Mutating a nanobody against an actinomycete peptidase-domain protein

The target was a protein from Actinomycetes containing a peptidase S24/S26A/S26B/S26C domain, and the sequence used may be just one domain of it. The site lay on its strands and an adjoining loop. Every structure and binding outcome described here was computed, not measured.

Target sequence: MITAVRVTGDSMIPALRPGDWLLVRRGAAIRPGDVVVARRPHGLIVKRAFRLTDEGWWVESDNQRAPGRQDSWNFGAVPADDVVGRVVARYWPWPLRLFWRAR

Starting nanobody: DVQLQESGGGSVQAGGSLTLSCTASGLTDSILLAGWYRQAPGKERELIATILDGAPPIYKDSVQGRFIITRDNTGDNTKSTVTLQMNRLKPEDTAVYYCNTILSRDLPVTWGQGTRVTVSS

The two are predicted to dock like this:
């Protein structure tokens, strides 16, 4: 299932910018390097998945200098059930950017 | 394979309206995300409106509030019709208009010939 999410912060610059619209494949198997959407108590976050741990996915912001940035260095791994899905594309603004998997 | 056909273009006075249609056939699965693009003389093709089931349509600022993108999902699953209602047209809307998928299993899809819209002062 595909859903849309709008980027609202700058924690994923330069890969993603505020105002970008993303296509998210829900329930996709996650691999290291994927950009994912995850649930947190205060809303959805967009982060890069680095490794799977016993407690869930370790996720990090691409922009470690973003104000108010929080990722797994702050809150630990995201439980697998809280990972909504994988970002497959930015479809707005033009042009389209696909988020390829190497293998 | 996939056939795209745009229609509905023409000449109209400023302030007028046109309805563009896009029929895609030969699809191997449903088109999930589609868009209307336009290319004015001497300019690059630009995406101006998007439609995705379960998400709001997104419009470029220059057409927001004047253009309405819709899709007919009640027909044959091997065909899809996407419509662009263009209201309060301005001379700067003069362009060739194209439809295409933004993301589908069959990417990339060859562009159609487009449909010309000319808006006179």
């Amino acid at each position: 299932m595909i859903t849309a999410v709008r980027v609202t912060g700058d924690s994923m610059i330069p890969a993603l910018r505020p105002g970008d619209w993303l296509l998210v494949r829900r329930g996709a198997a996650i691999r290291p390097g994927d950009v994912v959407v995850a649930r947190r108590p205060h809303g959805l976050i967009v982060k890069r998945a680095f490794r799977l741990t016993d407690e869930g996915w370790w996720v990090e912001s691409d922009n470690q200098r973003a104000p108010g940035r929080q990722d797994s260095w702050n809150f630990g791994a995201v439980p697998a059930d809280d990972v909504v899905g994988r970002v497959v594309a930015r479809y707005w603004p033009w042009p389209l950017r696909l988020f390829w998997r190497a293998r | 394979d996939v056939q795209l056909q745009e229609s509905g273009g023409g000449s109209v006075q400023a302030g007028g309206s046109l309805t563009l249609s896009c029929t895609a056939s030969g699809l191997t699965d449903s088109i999930l995300l589609a868009g209307w693009y336009r290319q004015a003389p001497g300019k690059e093709r630009e995406l101006i409106a998007t439609i995705l089931d379960g998400a709001p349509p997104i419009y470029k600022d220059s057409v927001q509030g004047r253009f309405i993108i819709t899709r007919d999902n009640t027909g044959d699953n091997t065909k899809s019709t996407v419509t662009l209602q263009m209201n309060r047209l301005k001379p700067e809307d003069t362009a060739v208009y194209y439809c295409n998928t933004i993301l589908s299993r069959d990417l990339p899809v060859t562009w159609g010939q487009g449909t010309r819209v000319t808006v006179s002062s």

Numbering runs sequentially along each chain, not by an antibody scheme. At the start, the nanobody's L33 and L103 lay against the target's L23, while L33, T50 and I58 met the target's Y91. The target's W21, W92 and W94 were covered by residues from CDR2 and the framework. Each round mutated the baseline, meaning the best design so far, and was compared with it.

Round 1 changed L to N at position 32 in CDR1 and I to L at position 58 in CDR2, and the variant probably bound more tightly than the starting design, by prediction. Residue 32 only grazed the target's I2 in either form. L58 kept the isoleucine's contacts with the target's W21, Y91 and W92. Leucine branches farther from the backbone and may have fitted those rings better, but the contacts did not reveal which mutation helped. Both entered the baseline.

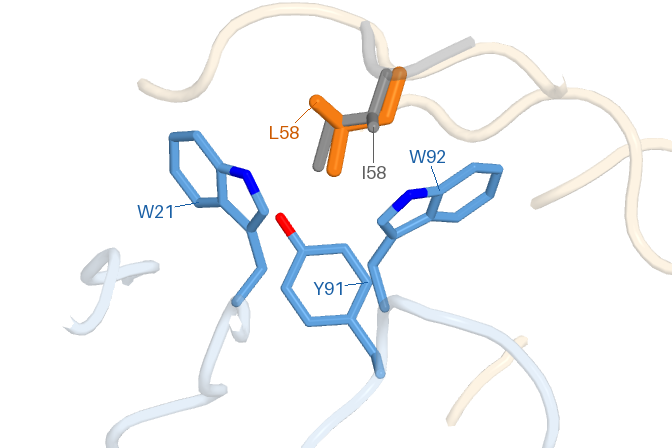
I to L at position 58 beside the target's W21, Y91 and W92, with the old side chain gray, the new one orange and target residues blue. Here and below, any dashes link polar atoms that lie close in one sampled model; the text goes by what most predictions agree on, which may be fewer bonds.

Round 2 changed T to D at position 50 and Y to K at position 59, both in CDR2, and predicted affinity was far lower than the baseline's. T50 had rested on the target's Y91 and W92, while Y59 only brushed W92. The variant could not be placed reliably on the target. Burying a charged aspartate against aromatic rings is a plausible cost, though the lysine may have contributed. Neither was kept.

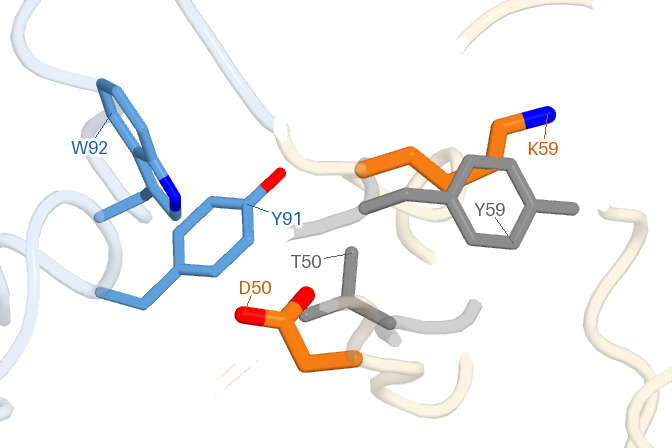
T to D at position 50 and Y to K at position 59, with the target's Y91 and W92.

Round 3 changed P to G at position 56 in CDR2 and L to I at position 103 in CDR3, and affinity was estimated to be lower. P56 had lain against the target's W21, a contact that glycine lost, whereas I103 still met the target's L23. Elsewhere, the binder's L52, A55 and I102 gained contacts with the target's Y91, W21 and L23 respectively, and L33 left Y91. Losing proline's ring and rigidity may have outweighed those gains. The baseline stood.

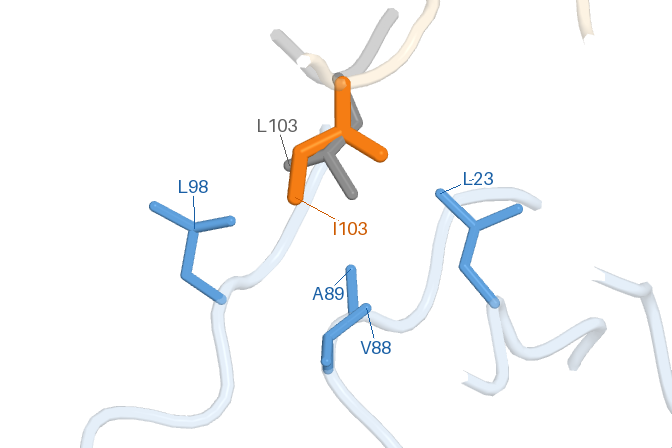
L to I at position 103, with the target's L23, V88, A89 and L98.

Round 4 introduced L to G at position 33, L to F at position 52, I to S at position 102 and L to A at position 107, which together greatly loosened predicted binding. In the baseline, L33 in CDR1 met the target's L23 and Y91, L52 in CDR2 met A4, and I102 in CDR3 met Y91. L107 had no stable contact. No dependable pose emerged, perhaps because so much nonpolar surface was removed or reshaped at once. The set was discarded.

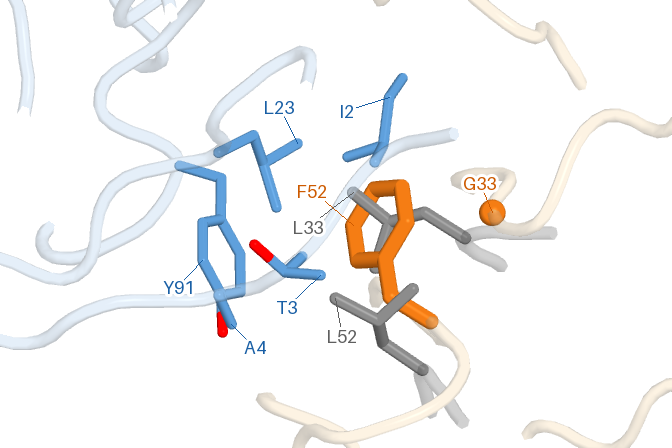
L to F at position 52 and L to G at position 33, with the target's I2, T3, A4, L23 and Y91.

In round 5, N to L at position 32 with T to L at position 50 appeared in the model to impair binding severely. The variant's placement was uncertain. Leucine at 32, near the target's I2, merely restored the starting residue, so suspicion fell more on position 50, where a larger, purely nonpolar side chain may not have fitted against the target's Y91 and W92. Both were dropped.

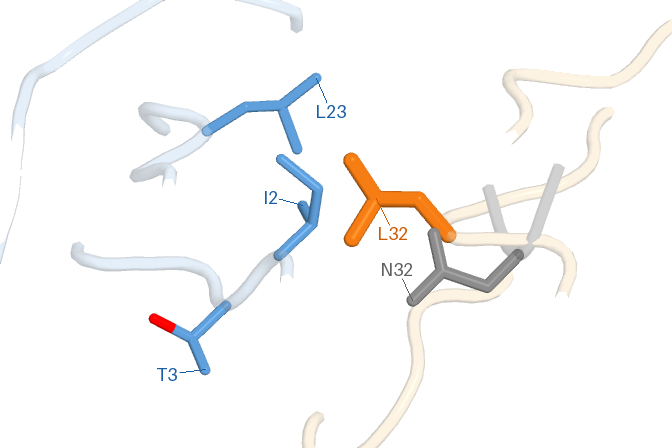
N to L at position 32, overlaid on the baseline's pose, with the target's I2, T3 and L23.

Round 6 paired T to W at position 50 with L to I at position 103, and computed recognition of the target was much poorer. There was no trustworthy complex to inspect. Tryptophan can stack with aromatic rings, but it needs far more room than threonine occupied beside the target's Y91 and W92. The isoleucine, replacing a leucine that touched the target's L23, could not be cleared of blame. The baseline was unchanged.

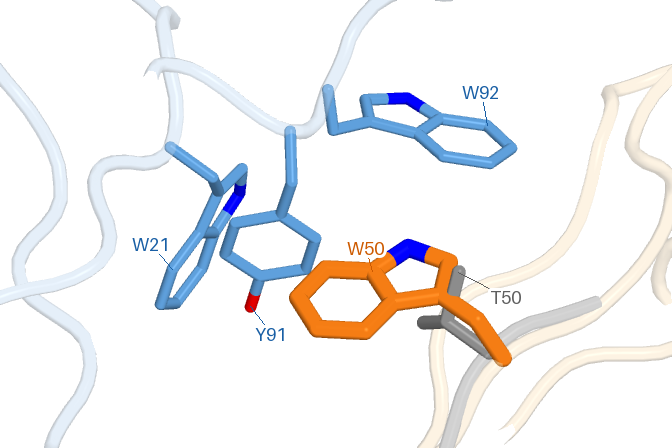
T to W at position 50, overlaid on the baseline's pose, with the target's W21, Y91 and W92.

Round 7 changed T to M at position 50 and I to M at position 102, and the prediction was for far looser binding. Both original residues had leaned on the target's Y91, and T50 on W92 as well. Methionine is flexible and often suits aromatic neighbors, yet this variant found no convincing pose. Two longer chains may have crowded the tyrosine. Neither was carried forward.

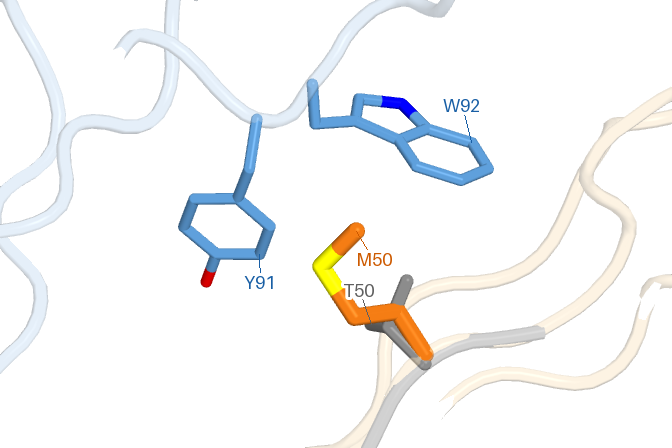
T to M at position 50, overlaid on the baseline's pose, with the target's Y91 and W92.

Round 8 changed L to T at position 52 and L to Q at position 58, and modelled affinity fell. These leucines had covered the target's A4 and its W21, Y91 and W92 cluster respectively. The new pose was too uncertain to read, but both mutations brought polar groups to largely nonpolar surfaces, where they would probably shed water without finding a partner. The leucines stayed.

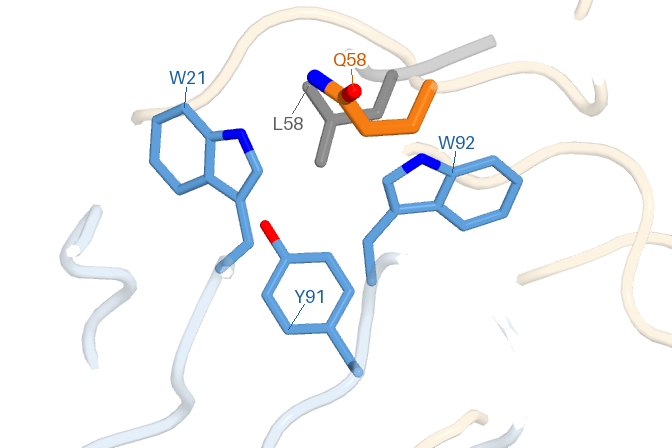
L to Q at position 58, with the target's W21, Y91 and W92.

Round 9 changed L to V at position 107 in CDR3, and affinity was estimated to be close to the baseline's. Neither side chain held a lasting contact with the target. Elsewhere, the binder's L52 moved from the target's A4 to Y91 and A55 gained W21, while L33 lost L23 and Y91. These shifts apparently balanced out, and the valine was not adopted.

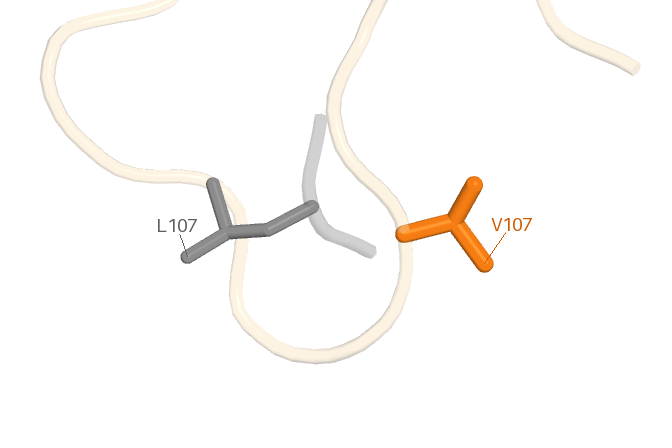
L to V at position 107, with the baseline overlaid on the variant's pose and no target residue near enough to draw.

Round 10 introduced T to V at position 50 alone, which sharply loosened predicted binding. Threonine's contact with the target's Y91 and W92 gave way to an unreliable pose. This comparison was instructive because valine has nearly the same shape, with a methyl in place of the hydroxyl. Size alone therefore could not explain the preference. The hydroxyl seemed to matter, perhaps by supporting the binder's local structure, as no hydrogen bond from it to the target was seen. T50 remained.

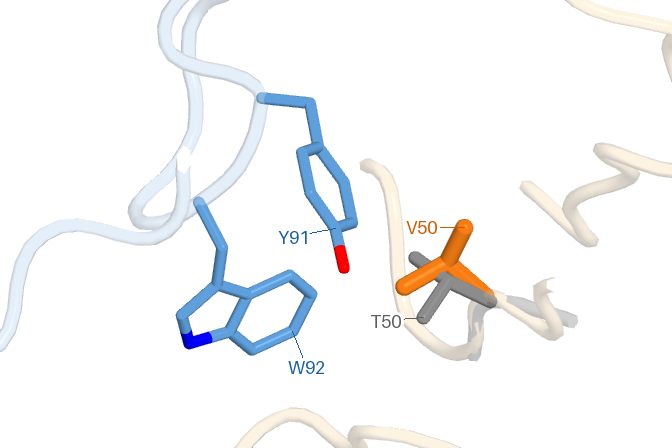
T to V at position 50, overlaid on the baseline's pose, with the target's Y91 and W92.

In round 11, D to S at position 29 in CDR1 appeared to have essentially no effect on computed binding. Neither residue engaged the target consistently, so removing the negative charge presumably disturbed nothing at the interface. The baseline kept its aspartate.

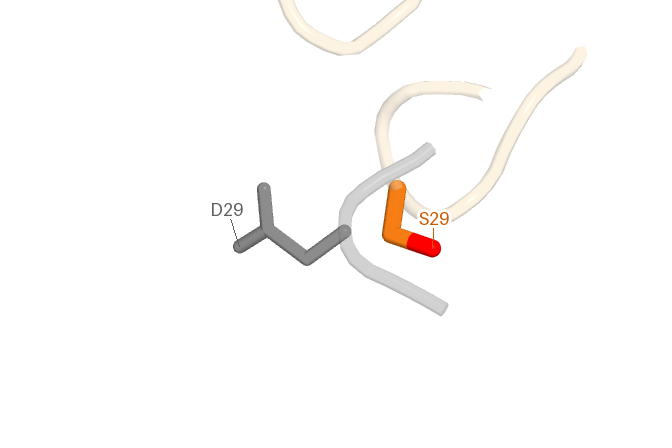
D to S at position 29, with no target residue near enough to draw.

Round 12 combined L to F at position 33 with T to I at position 50, and predicted recognition was far poorer. Both positions had bordered the target's Y91, with L33 also on L23 and T50 on W92. The variant had no well-defined pose. Isoleucine, like valine, lacks threonine's hydroxyl, which may have been enough, leaving the effect of the bulky phenylalanine unknown. Both were set aside.

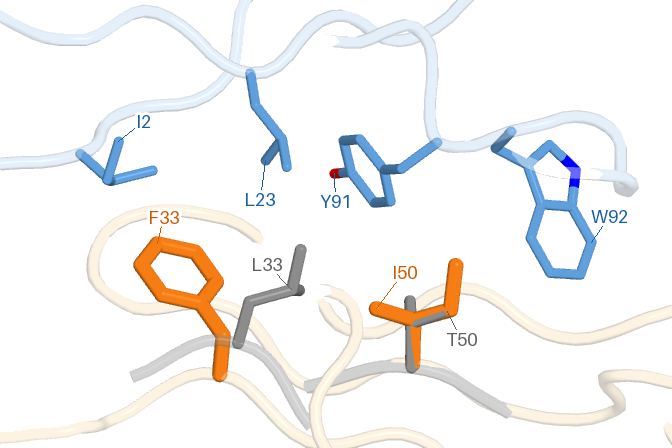
T to I at position 50 and L to F at position 33, overlaid on the baseline's pose, with the target's I2, L23, Y91 and W92.

Round 13 changed P to S at position 108 in CDR3, and binding was predicted to be tighter. Neither residue made steady contact with the target, but the surrounding loop changed partners. The binder's I102 gained the target's L96, and S104 and R105 formed backbone hydrogen bonds to the target's R25, while L103 gave up L23. Proline restricts the backbone, so removing it probably let CDR3 settle differently. S108 joined the baseline.

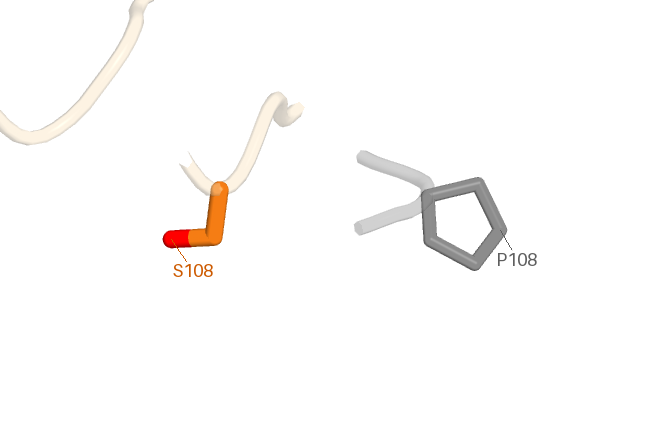
P to S at position 108, with the baseline overlaid on the variant's pose and no target residue near enough to draw.

Round 14 changed A to G at position 55 in CDR2 and L to Y at position 107, and expected affinity was lower. A55 had lightly touched the target's A4, W21 and Y91, and glycine lost that touch. L107 by now lay on the target's V88 and L98. Tyrosine kept V88, exchanged L98 for W100 and hydrogen-bonded to R25. A new hydrogen bond was thus no guarantee of progress, although the loss could have come from either mutation. Neither was retained.

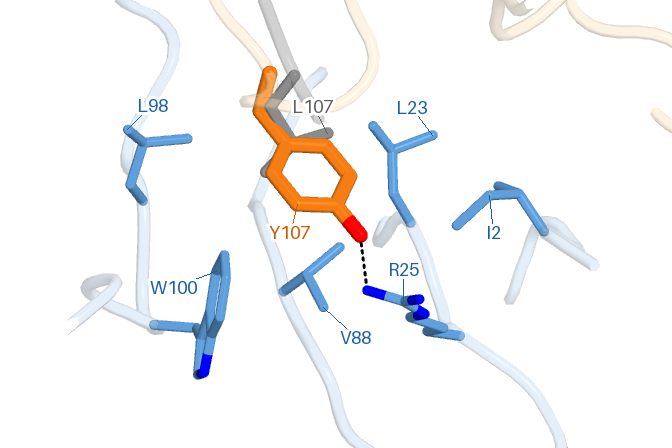
L to Y at position 107, with the target's I2, L23, R25, V88, L98 and W100.

Round 15 changed L to I at position 33, L to D at position 58, S to N at position 104 and D to N at position 106, and estimated affinity was far lower. No credible pose remained. L33 had met the target's Y91, S104 had touched I2 and bonded through the backbone to R25, and D106 had skimmed R25. The likeliest culprit was a charge at 58, facing the target's W21, Y91 and W92, but it was not tested alone. The baseline held.

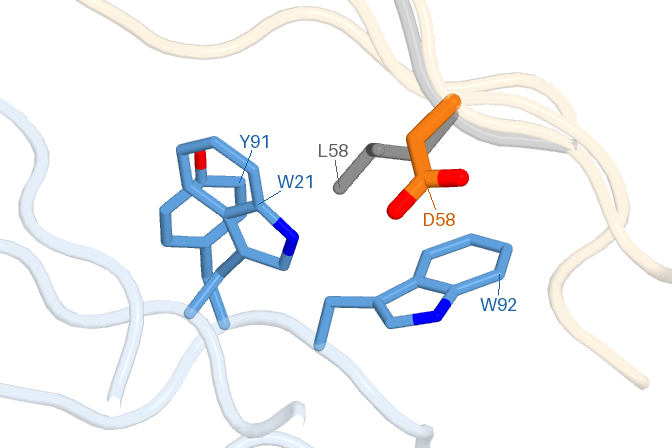
L to D at position 58, overlaid on the baseline's pose, with the target's W21, Y91 and W92.

Round 16 introduced T to V at position 28 and N to V at position 32, both in CDR1, which tightened modelled binding. Position 28 had no stable contact before or after. N32 had none in this baseline either, but V32 settled against the target's I2. That pairing of nonpolar side chains was the visible explanation, though V28 may have helped indirectly. Both were carried forward.

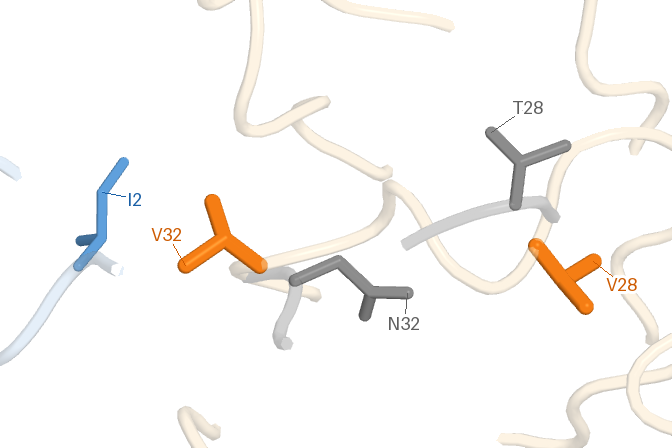
N to V at position 32 and T to V at position 28, with the target's I2.

In round 17, I to V at position 102 with L to R at position 107 appeared to impair predicted binding heavily. I102 had covered the target's L96, and L107 its V88 and L98. The variant could not be positioned with confidence. Valine offered less surface, and arginine brought a positive charge to a greasy patch near the target's own arginines, so either could have hurt. Both were rejected.

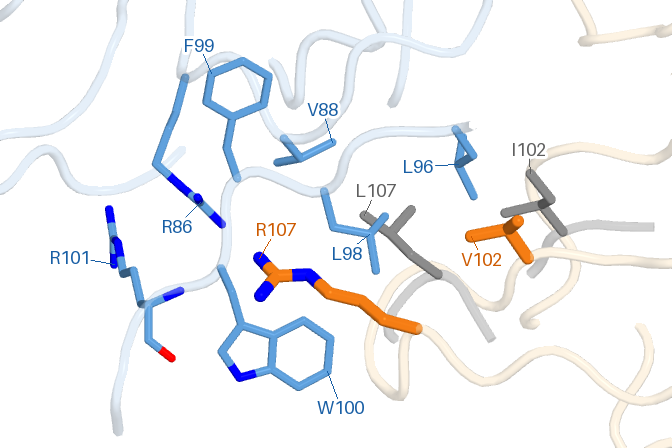
L to R at position 107 and I to V at position 102, with the target's R86, V88, L96, L98, F99, W100 and R101.

Round 18 changed L to V at position 52, and computed recognition was about equal to the baseline's. Leucine had touched the target's A4, whereas valine met L23 and Y91, and the binder's V32 also reached L23. One nonpolar arrangement seemed to replace another of similar worth. The baseline did not change.

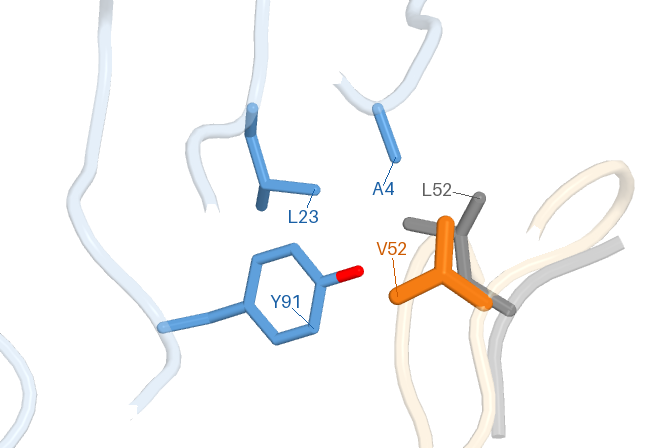
L to V at position 52, with the target's A4, L23 and Y91.

Round 19 changed L to V at positions 33 and 52, D to N at position 53 and V to E at position 109, and the variant probably bound more tightly, according to the model. V33 kept the target's Y91 and added L23, V52 moved from A4 to Y91, and the binder's A55 came to rest on W21. Residue 53 remained without a steady contact. In CDR3, E109 lay against the target's L96, which valine had only grazed, presumably using the nonpolar stem of its side chain. V52 alone had been neutral, so the gain seemed to need at least one of the other mutations. All four were kept.

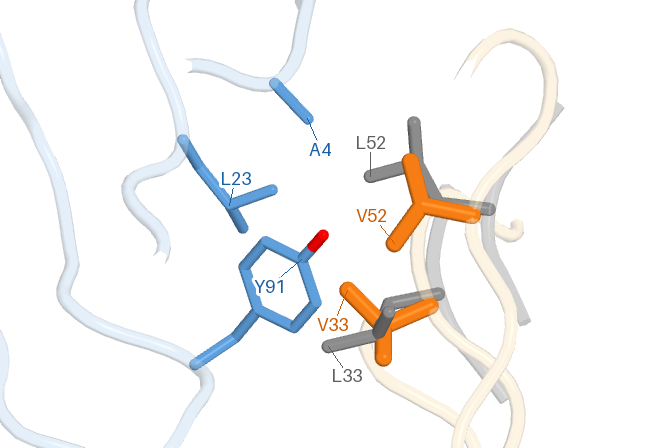
L to V at positions 52 and 33, with the target's A4, L23 and Y91.

That variant was the best overall, with a confidently modelled interface and predicted binding far better than the start's. It carried V28, V32, V33, V52, N53, L58, S108 and E109.

Final nanobody: DVQLQESGGGSVQAGGSLTLSCTASGLVDSIVVAGWYRQAPGKERELIATIVNGAPPLYKDSVQGRFIITRDNTGDNTKSTVTLQMNRLKPEDTAVYYCNTILSRDLSETWGQGTRVTVSS

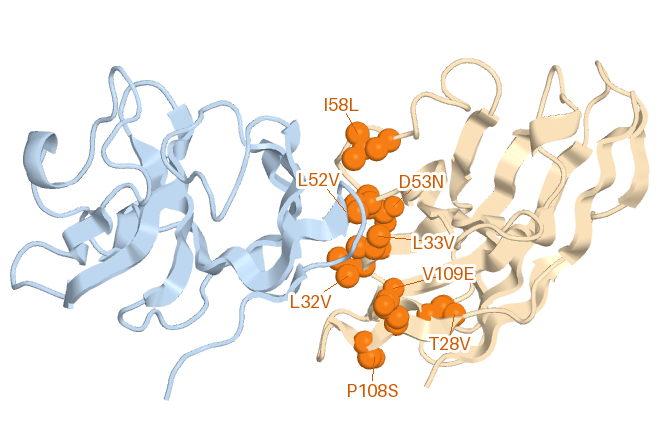
The final complex, with the target pale blue, the binder pale orange and side chains that differ from the start as orange spheres.

The predictions favored a mostly nonpolar interface centered on the target's W21, Y91 and W92. The binder met these rings with leucine at 58, alanine at 55, proline at 56 and, most strictly, threonine at 50, while framework Y37 and L47 covered the target's W94. Compact valines at 32, 33 and 52 suited the surface formed by the target's I2, L23 and Y91. In CDR3, the predictions favored serine over proline at 108, with I102 and E109 on the target's L96, L107 on V88 and L98, and backbone hydrogen bonds from S104 and R105 to R25.

They argued most clearly against replacing T50, even with valine. With less certainty, since these mutations came in combinations, they also disfavored polar or charged residues at 58, glycine at 33, 55 or 56, aromatic bulk at 33 or 52, replacement of I102, and tyrosine or arginine at 107.